Antibody variants against a protein arginine phosphatase

The binder, an antibody Fv, covered a mixed surface on the low molecular weight protein arginine phosphatase of Clostridioides mangenotii. Its light chain lay mostly over loops offering hydroxyl groups and exposed backbone, while its heavy chain reached a patch of leucines and phenylalanine bordered by charged residues. All structures and changes in binding described here came from computation, not measurement.

Target sequence: MLNLNILVVCTGNTCRSPMAERLLKEAIKDSGKNIKNYNVYSAGLSTANGMKASGNSIQILKENNIDLSDHNSTELTENLLNKSDLVLTMTRTHKNFLVEALPNCANKVYTFRGFAELGERDISDPFGGDLEIYRNTYNEIKESVDKIVEKI

Starting binder: VH: EVQLVQSGAEVKKPGSSVKVSCKASGGTSVIYYNSWVRQAPGQGLEWMGGIIPILGILNYAQKFQGRVTITADESTSTAYMELSSLRSEDTAVYYCARMVLIALREGKKGGSWGQGTLVTVSS VL: NFMLTQPHSVSESPGKTVTISCTRSSGSDGGFLMYWYQQRPGSAPTTVIYRNDKRASGVPDRFSGSIDSSSNSASLTISGLKTEDEADYYCQSFDYHIYVKVFGGGTKLTVL

Predicted starting complex, target first:
């Protein structure tokens, strides 16, 4: 394919996957790769369209010079899964959901850390936590993103 | 679109237990959150807890923690709620409800309610 | 730990439009999911609106749901009111991170 469609998935598309989407976009741009060859987007397994990113996610990315304030959540659909070439889930539970719901997508679905070859440990859920808990989740995502860019 | 049929009304003495069943028919390729909600006479809806067996998720409302047990038998498509140490205040209609968590296809996302099970706790 | 507040009752004439509000006691980081249920006397509840603004199967398009994130509120709007719309209406919010439901106290709709 001329363009690689990369979908990042969490439950709500408000806490983790918006950060992961934007961090991956920035890392692709910073790597010297041609950003026009990549489409990176995110969606939630149980959400509504048009919800904002969490205030703590916006704040953490702002501290790292990334504006997340105009993020709008997207509901995951079969169409979005089918058009994606690579699907990266925040957790093993998310991956298992997708494989059970659409088994023919299994060969393109990976955990975020698993695709990064950093083991199968989940990206921690910061929901209900303070800014420091969100910073820990950011660091987990960032470590994985740097490895993911090397493989795409 | 899925139909939920609950077990019949029960009359119980204080201190005993009740187990209400909820059998589902229909529905495919949908992951449901199966919850129990009660309604005392003249009162509103009160969430008791819920289960997604396939994901190992089981949560109870704090008010019922220690008295309620929610289980599911996937081979019979039946969920159960058991409430122990019954009091007169537990007199209510008990509903099972399914809320759709994941359905990747349109038209299957509204969920369902059972018909309700009256549990009367009296001396 | 939040509460949902609904008016205890609302009334309106047939053919008119009514809006039932539902306000969260605190905001939700990233937004919230709201559901609306109708309950007629002696019957189980039925779903009217799911995930903020989607109508359940068989629900007439005169029913609509909306969210106002700036006020932490949701609304159920019923246009072209019919006498059969007279019922109790409950809002319910769902916390998808920990799978917890919270119900509002309910609103009795009278069609006069």
């Amino acid at each position: 394919m001329l363009n690689l469609n990369i979908l990042v998935v969490c439950t709500g598309n408000t806490c983790r996957s918006p950060m992961a989407e934007r961090l991956l976009k920035e890392a692709i741009k910073d790597s010297g790769k041609n950003i026009k060859n990549y489409n990176v987007y995110s969606a939630g397994l149980s959400t509504a369209n048009g919800m904002k990113a969490s205030g703590n996610s916006i704040q953490i990315l702002k501290e790292n010079n990334i504006d997340l304030s105009d993020h709008n959540s997207t509901e995951l659909t079969e169409n979005l899964l089918n058009k994606s070439d690579l699907v990266l889930t925040m957790t093993r539970t998310h991956k298992n959901f997708l494989v059970e719901a659409l088994p023919n997508c299994a060969n393109k679905v990976y955990t975020f850390r698993g695709f990064a070859e950093l083991g199968e440990r989940d990206i921690s859920d910061p929901f209900g936590g303070d800014l420091e808990i969100y910073r820990n989740t950011y660091n987990e995502i960032k470590e994985s993103v740097d490895k993911i860019v090397e493989k795409i | 679109e899925v139909q939920l049929v609950q077990s019949g009304a029960e009359v119980k003495k204080p201190g005993s237990s009740v187990k209400v069943s909820c059998k589902a028919s229909g529905g495919t390729s949908v992951i449901y959150y199966n919850s129990w909600v009660r309604q005392a006479p003249g009162q509103g809806l009160e969430w008791m807890g819920g289960i997604i067996p396939i994901l190992g998720i089981l949560n109870y409302a704090q008010k019922f923690q220690g008295r309620v047990t929610i289980t599911a038998d996937e081979s019979t498509s039946t969920a159960y709620m058991e409430l122990s140490s019954l009091r007169s205040e537990d007199t209510a209609v008990y509903y099972c409800a399914r809320m759709v968590l994941i359905a990747l296809r349109e038209g299957k996302k509204g969920g369902s309610w059972g018909q309700g099970t009256l549990v009367t706790v009296s001396s | 730990n939040f509460m949902l507040t609904q008016p205890h009752s609302v009334s309106e004439s047939p053919g008119k439009t009514v809006t039932i509000s539902c306000t969260r006691s605190s905001g939700s980081d990233g937004g919230f999911l709201m559901y609306w249920y109708q309950q007629r006397p002696g019957s189980a509840p039925t779903t009217v609106i799911y995930r903020n603004d989607k109508r359940a199967s068989g629900v007439p398009d005169r029913f609509s749901g909306s969210i106002d994130s700036s006020s932490n509120s949701a609304s159920l709007t019923i246009s072209g009111l019919k006498t059969e719309d007279e019922a109790d209406y409950y809002c319910q919010s769902f916390d998808y991170h920990i799978y917890v439901k919270v119900f509002g106290g309910g609103t009795k709709l009278t069609v006069l």

Numbering runs sequentially along each chain. Binder residues are marked heavy or light, and all others belong to the target. Each variant was made from the best design so far, called the parent.

The first variant combined light Asp29Ser, Gly30Tyr and Arg51Thr, and computed binding went down. Light Asp29 had hydrogen bonded to Ser54, Tyr134 and the Gly55 backbone, whereas serine held no steady contact. Light Thr51 gave up a salt bridge to Glu75. The new tyrosine reached Ala53 and Ser54, apparently too little compensation for those polar losses.

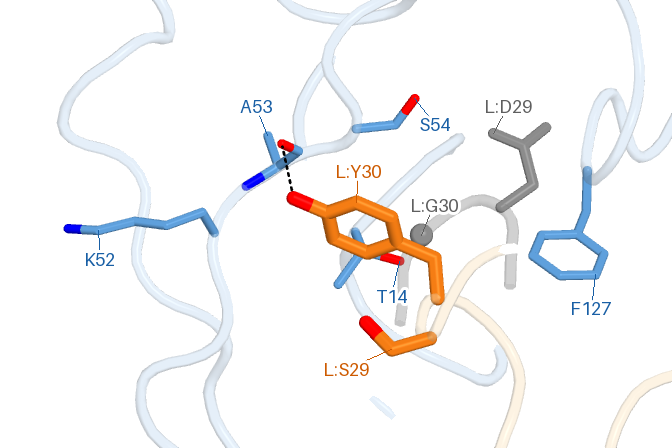
Light Gly30Tyr and Asp29Ser near target Ala53 and Ser54, with old side chains gray, new ones orange and target residues blue. In every panel, a dashed line is a polar contact in that particular model; the text counts only contacts that most of the models share.

Heavy Ile102Thr, in CDR-H3, was predicted to bind better. Isoleucine had rested against Leu45 and Phe97. Threonine kept the Phe97 contact and hydrogen bonded to the Leu45 backbone, suggesting that a small hydroxyl side chain suited this polar edge of a hydrophobic patch. Light Arg51 also gained a hydrogen bond to the Thr47 backbone. This variant became the parent.

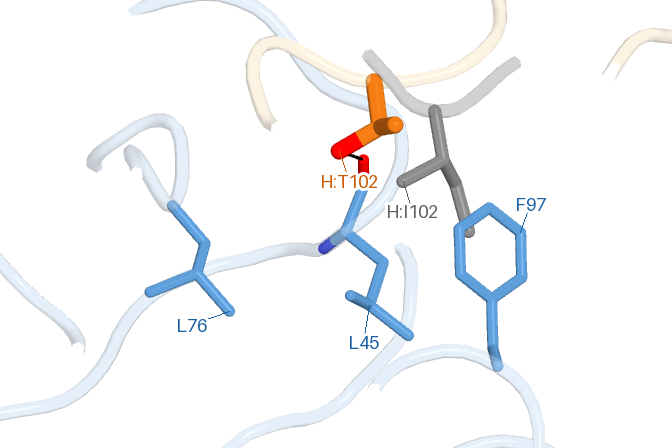
Heavy Ile102Thr beside target Leu45, Leu76 and Phe97.

Pairing heavy Leu55Phe with light Asn52Ala left computed binding about level. The pose shifted, and the larger CDR-H2 side chain traded Phe97 for Thr11, Leu45, Thr93 and His94. Light position 52 lost Ala48, and heavy Thr102 lost Phe97. Gains and losses may have cancelled, and the parent was kept.

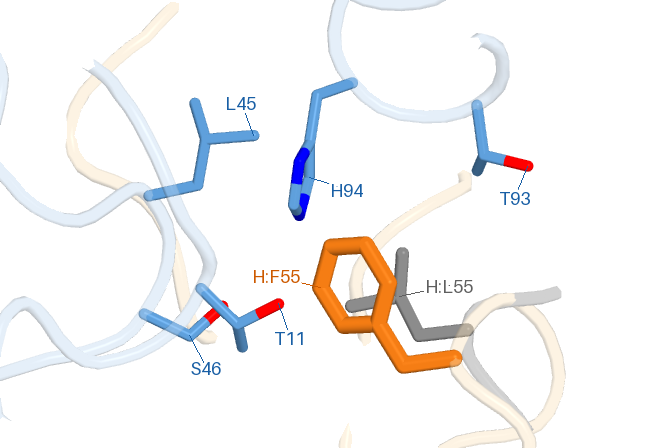
Heavy Leu55Phe among target Thr11, Leu45, Thr93 and His94.

Heavy Ile54Val and Arg105Ser with light Phe32Tyr made no clear difference to predicted binding. Valine still met Glu100, and either ring at light position 32 only grazed Met51. Serine gave up the contact between heavy Arg105 and Leu102, which seemed dispensable in this combination. The parent stayed.

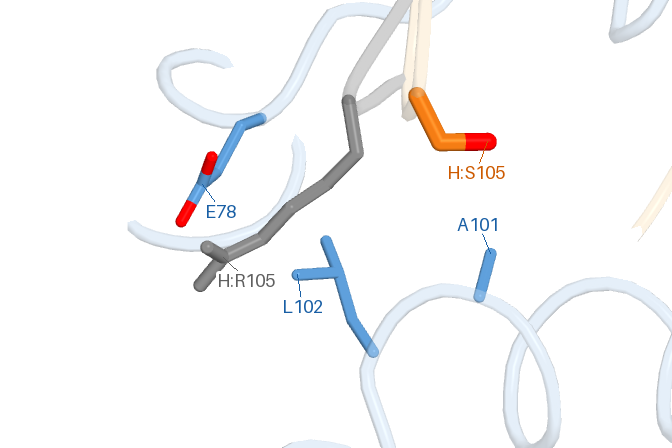
Heavy Arg105Ser near target Glu78, Ala101 and Leu102.

With heavy Gly111Val plus light Gly30Glu and Phe32Tyr, computed binding fell. The valine had no steady target contact and the tyrosine remained peripheral. Glutamate reached Ser54 and Phe127, but the backbone hydrogen bond from light Gly30 to Thr14 disappeared, as did the bond from light Tyr96 to Thr14. Disturbance around this target loop was a plausible cause.

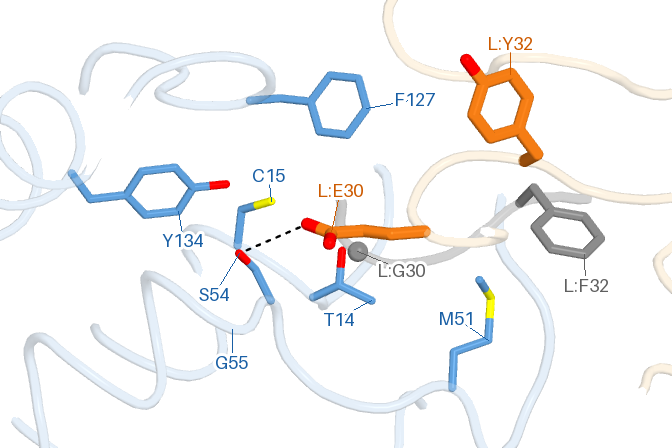
Light Gly30Glu and Phe32Tyr with target Thr14, Met51, Ser54 and Phe127.

A variant carrying heavy Thr102Val and light Leu33Ile was predicted to bind far worse. Valine, shaped like threonine but lacking its hydroxyl, touched Leu45 and Phe97 without the hydrogen bond. Light Ile33 kept Thr47 but exchanged Ala48 for Met51, while light Gly30 lost Thr14 and light Asn52 lost Ala48. Either seemingly conservative edit could have contributed.

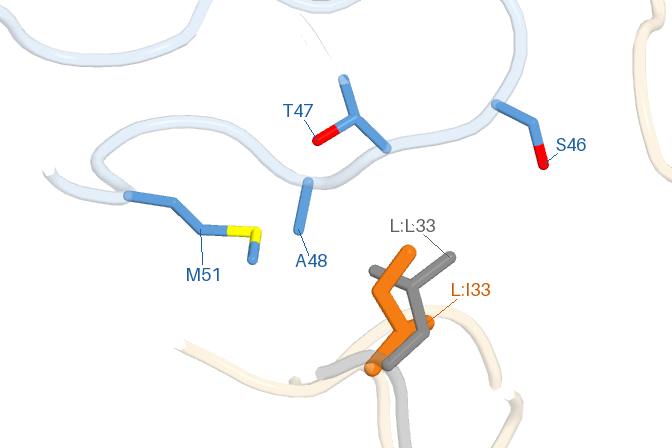
Light Leu33Ile beside target Thr47, Ala48 and Met51.

Light Asp29Tyr alone lowered computed binding. Aspartate had hydrogen bonded to Ser54 and Tyr134, whereas tyrosine merely brushed Met51, and neighbouring light Gly30 lost its bond to Thr14. A short carboxylate probably fitted among these hydroxyl groups better than a bulky ring.

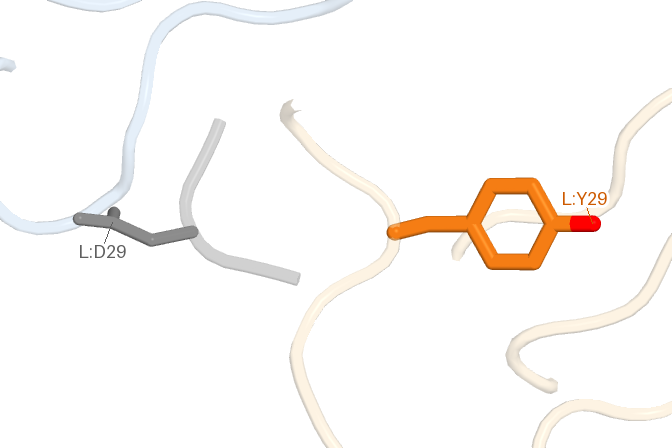
Light Asp29Tyr, with no target residue close enough to be drawn.

Heavy Ala103Lys together with light His97Leu sent computed binding sharply down. Lysine formed a salt bridge with Glu75, which alanine had hardly reached, but leucine abandoned the histidine's hydrogen bond to Asp125 and its contact with Phe127. The pose shifted, taking heavy Leu55 and Thr102 off Phe97. The new charge pair apparently could not offset the wider disruption.

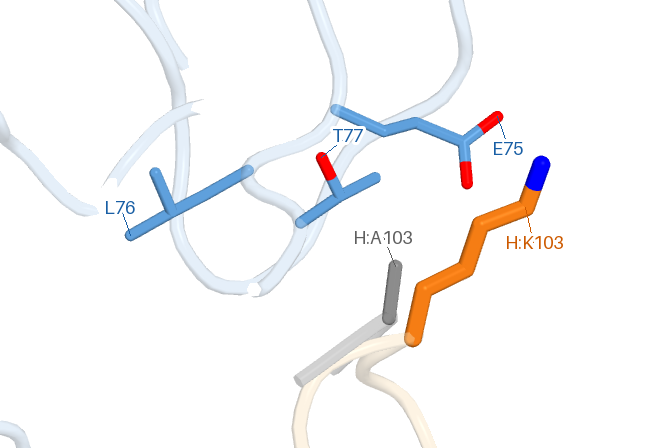
Heavy Ala103Lys near target Glu75, Leu76 and Thr77.

The combination of heavy Thr102Phe with light Asp95Tyr and Tyr96Gln was predicted to bind about as well as the parent, and was not carried forward. Phenylalanine lost the threonine's hydrogen bond but lay against Leu45, Ser46 and Phe97, so broader packing may have substituted for it. Light position 95 lost Phe127, and light Gln96 left Thr11, Gly12 and Thr14 to bond with the Ser46 backbone.

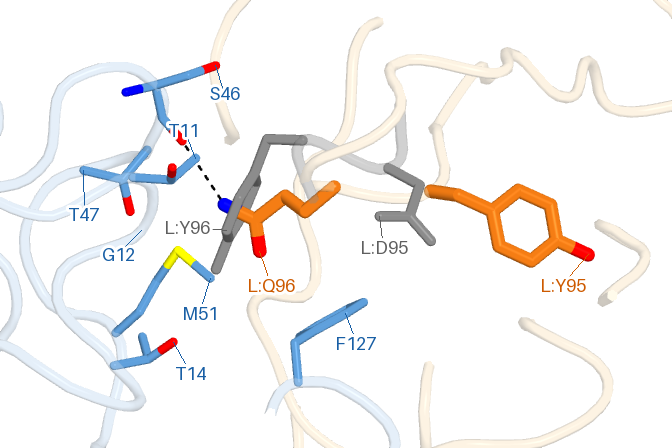
Light Tyr96Gln and Asp95Tyr with target Thr11, Thr14, Ser46 and Phe127.

After light Asp29His, computed binding went down. Histidine made no lasting contact in place of the bonds to Ser54 and Tyr134, and light Gly30 and His97 lost their hydrogen bonds too. Like serine and tyrosine, it seemed unable to anchor CDR-L1 as aspartate had.

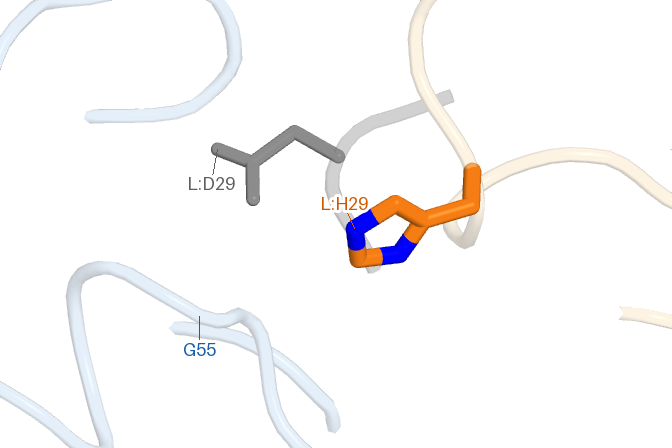
Light Asp29His near target Gly55.

Light Phe32Tyr and Tyr96Phe together raised computed binding. Without its hydroxyl, the CDR-L3 ring lost the bond to Thr14 but kept Thr11 and Gly12 and added Ser46 and Met51. Light His97 lost its bond to Asp125, and light Tyr32 still only skimmed Met51. Better seating of light Phe96 was a plausible explanation, although neither edit was tested alone. Both entered the parent.

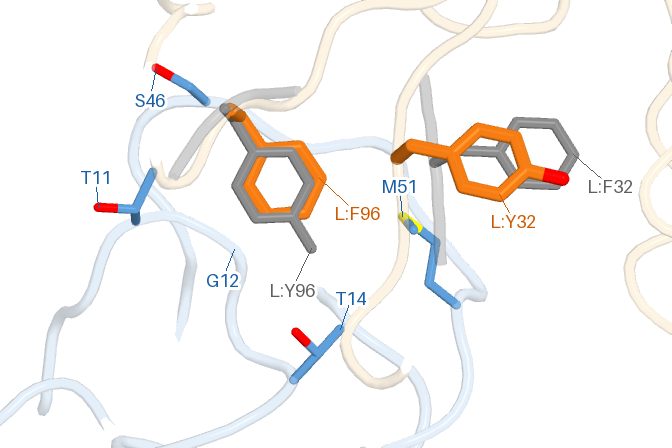
Light Tyr96Phe and Phe32Tyr among target Thr11, Gly12, Ser46 and Met51.

Heavy Pro53Leu with light Gly31Asn was predicted to bind much worse. Asparagine reached Thr14 and Met51 from a position that had scarcely touched the target, but as it hydrogen bonded to Thr14, light Gly30 stopped doing so. Heavy position 53 had no steady contact before or after. The contacts did not explain so large a drop; replacing proline and glycine may have altered the loops' preferred shapes.

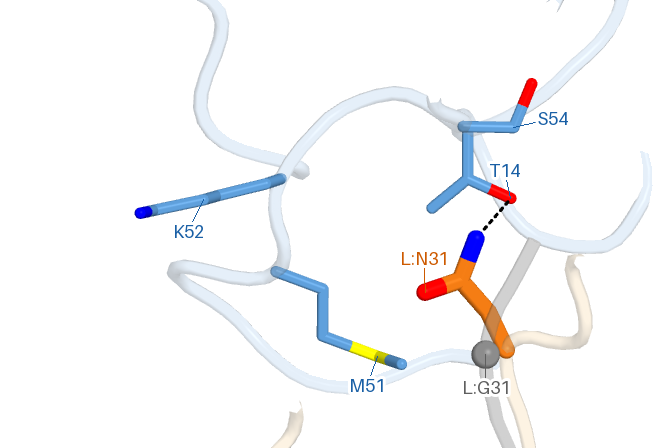
Light Gly31Asn beside target Thr14 and Met51.

The single edit light Gly30Ala reduced computed binding. Alanine preserved the backbone bond to Thr14 and touched Ser54, but light Asp29 lost its hydrogen bonds to Ser54 and the Gly55 backbone. Even a methyl group appeared to displace that neighbour, consistent with the poorer predictions for variants bearing tyrosine or glutamate here.

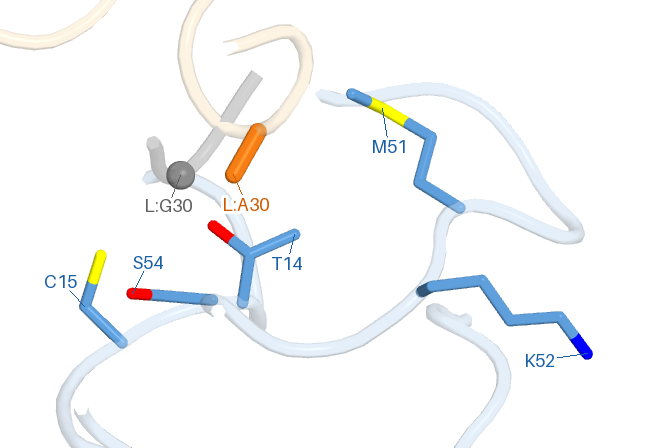
Light Gly30Ala near target Thr14, Met51 and Ser54.

When heavy Leu104His was joined by light Leu33Arg and Arg51Tyr, computed binding dropped steeply. The complex could not be modelled reliably, so the new contacts were unknown. In the parent, heavy Leu104 had nestled against Leu76, Thr77 and Leu81, light Leu33 had covered Thr47 and Ala48, and light Arg51 had paired with Glu75. Making the leucine sites polar while removing that salt bridge probably cost too much at once.

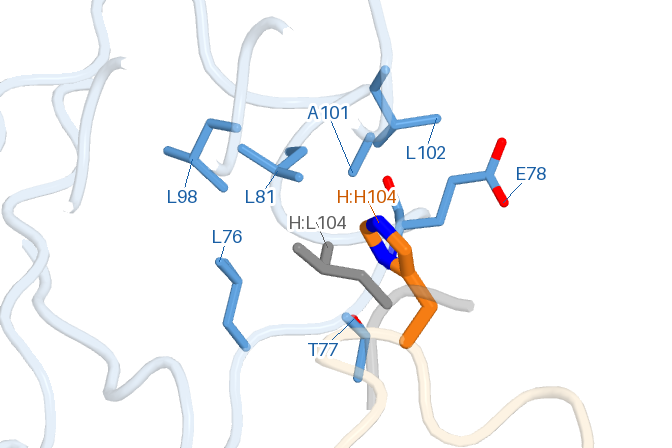
Heavy Leu104His with target Leu76, Thr77, Glu78 and Leu81.

Heavy Val30Arg, Gly56Glu and Arg105Lys gave a variant predicted to bind better, and it became the parent. At positions previously without steady contacts, heavy Arg30 formed a salt bridge with Glu100, and heavy Glu56 paired with Arg92 and touched Thr93. Heavy Ile54 also gained Asn96 and Phe97. Heavy Lys105 surrendered the arginine's Glu78 salt bridge and Leu102 contact. Complementary charges along the target helix likely outweighed that loss, though no edit was isolated.

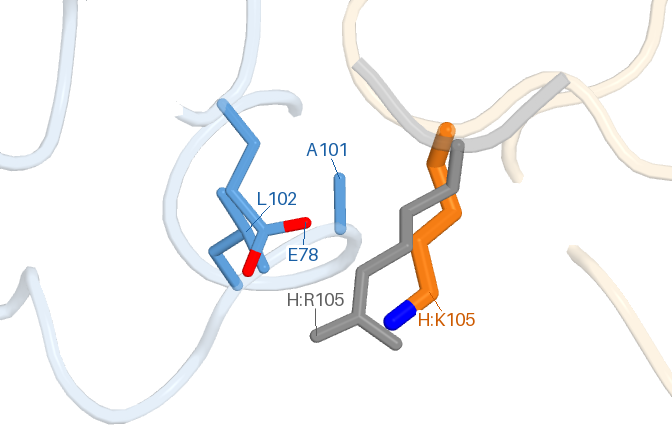
Heavy Arg105Lys near target Glu78, Ala101 and Leu102.

That variant was the best overall and was predicted to bind far better than the start, with a confidently modelled interface. It carried heavy Val30Arg, Gly56Glu, Ile102Thr and Arg105Lys, and light Phe32Tyr and Tyr96Phe.

Final binder: VH: EVQLVQSGAEVKKPGSSVKVSCKASGGTSRIYYNSWVRQAPGQGLEWMGGIIPILEILNYAQKFQGRVTITADESTSTAYMELSSLRSEDTAVYYCARMVLTALKEGKKGGSWGQGTLVTVSS VL: NFMLTQPHSVSESPGKTVTISCTRSSGSDGGYLMYWYQQRPGSAPTTVIYRNDKRASGVPDRFSGSIDSSSNSASLTISGLKTEDEADYYCQSFDFHIYVKVFGGGTKLTVL

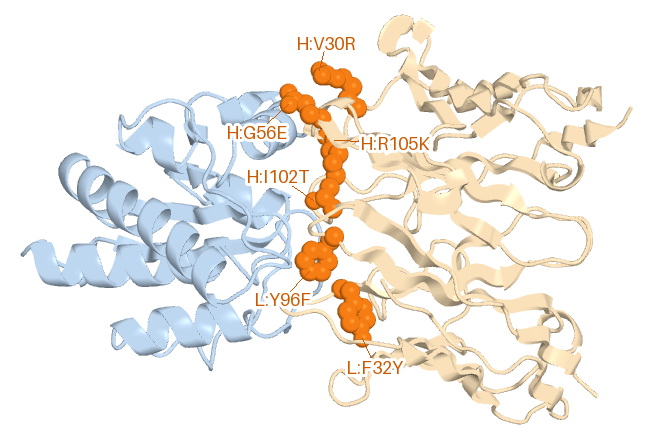
The whole final complex, with the target pale blue, the binder pale orange and side chains that differ from the start as orange spheres.

On the heavy chain, the predictions favored hydrophobic contact with well-placed polar groups around it. Heavy Ile31, Ile54 and Leu55 covered Phe97, and heavy Leu104 lay against Leu76 and Leu81. Threonine at heavy 102, bonded to the Leu45 backbone, was the only gain traced to a single edit, though phenylalanine was tolerated in combination. The best design also placed a positive side chain at heavy 30 opposite Glu100 and a negative one at heavy 56 opposite Arg92, while heavy 105 appeared permissive.

On the light chain, the predictions favored aspartate at 29 beside Ser54, glycine at 30 beside Thr14 and, on evidence from combined edits, leucine at 33, arginine at 51, phenylalanine at 96 and histidine at 97. They argued against replacing light Asp29 or enlarging light Gly30, and for caution in changing heavy Pro53 or light Gly31 or making the interface leucines polar. New hydrogen bonds and salt bridges were not enough to raise computed binding when the existing anchors were dislodged.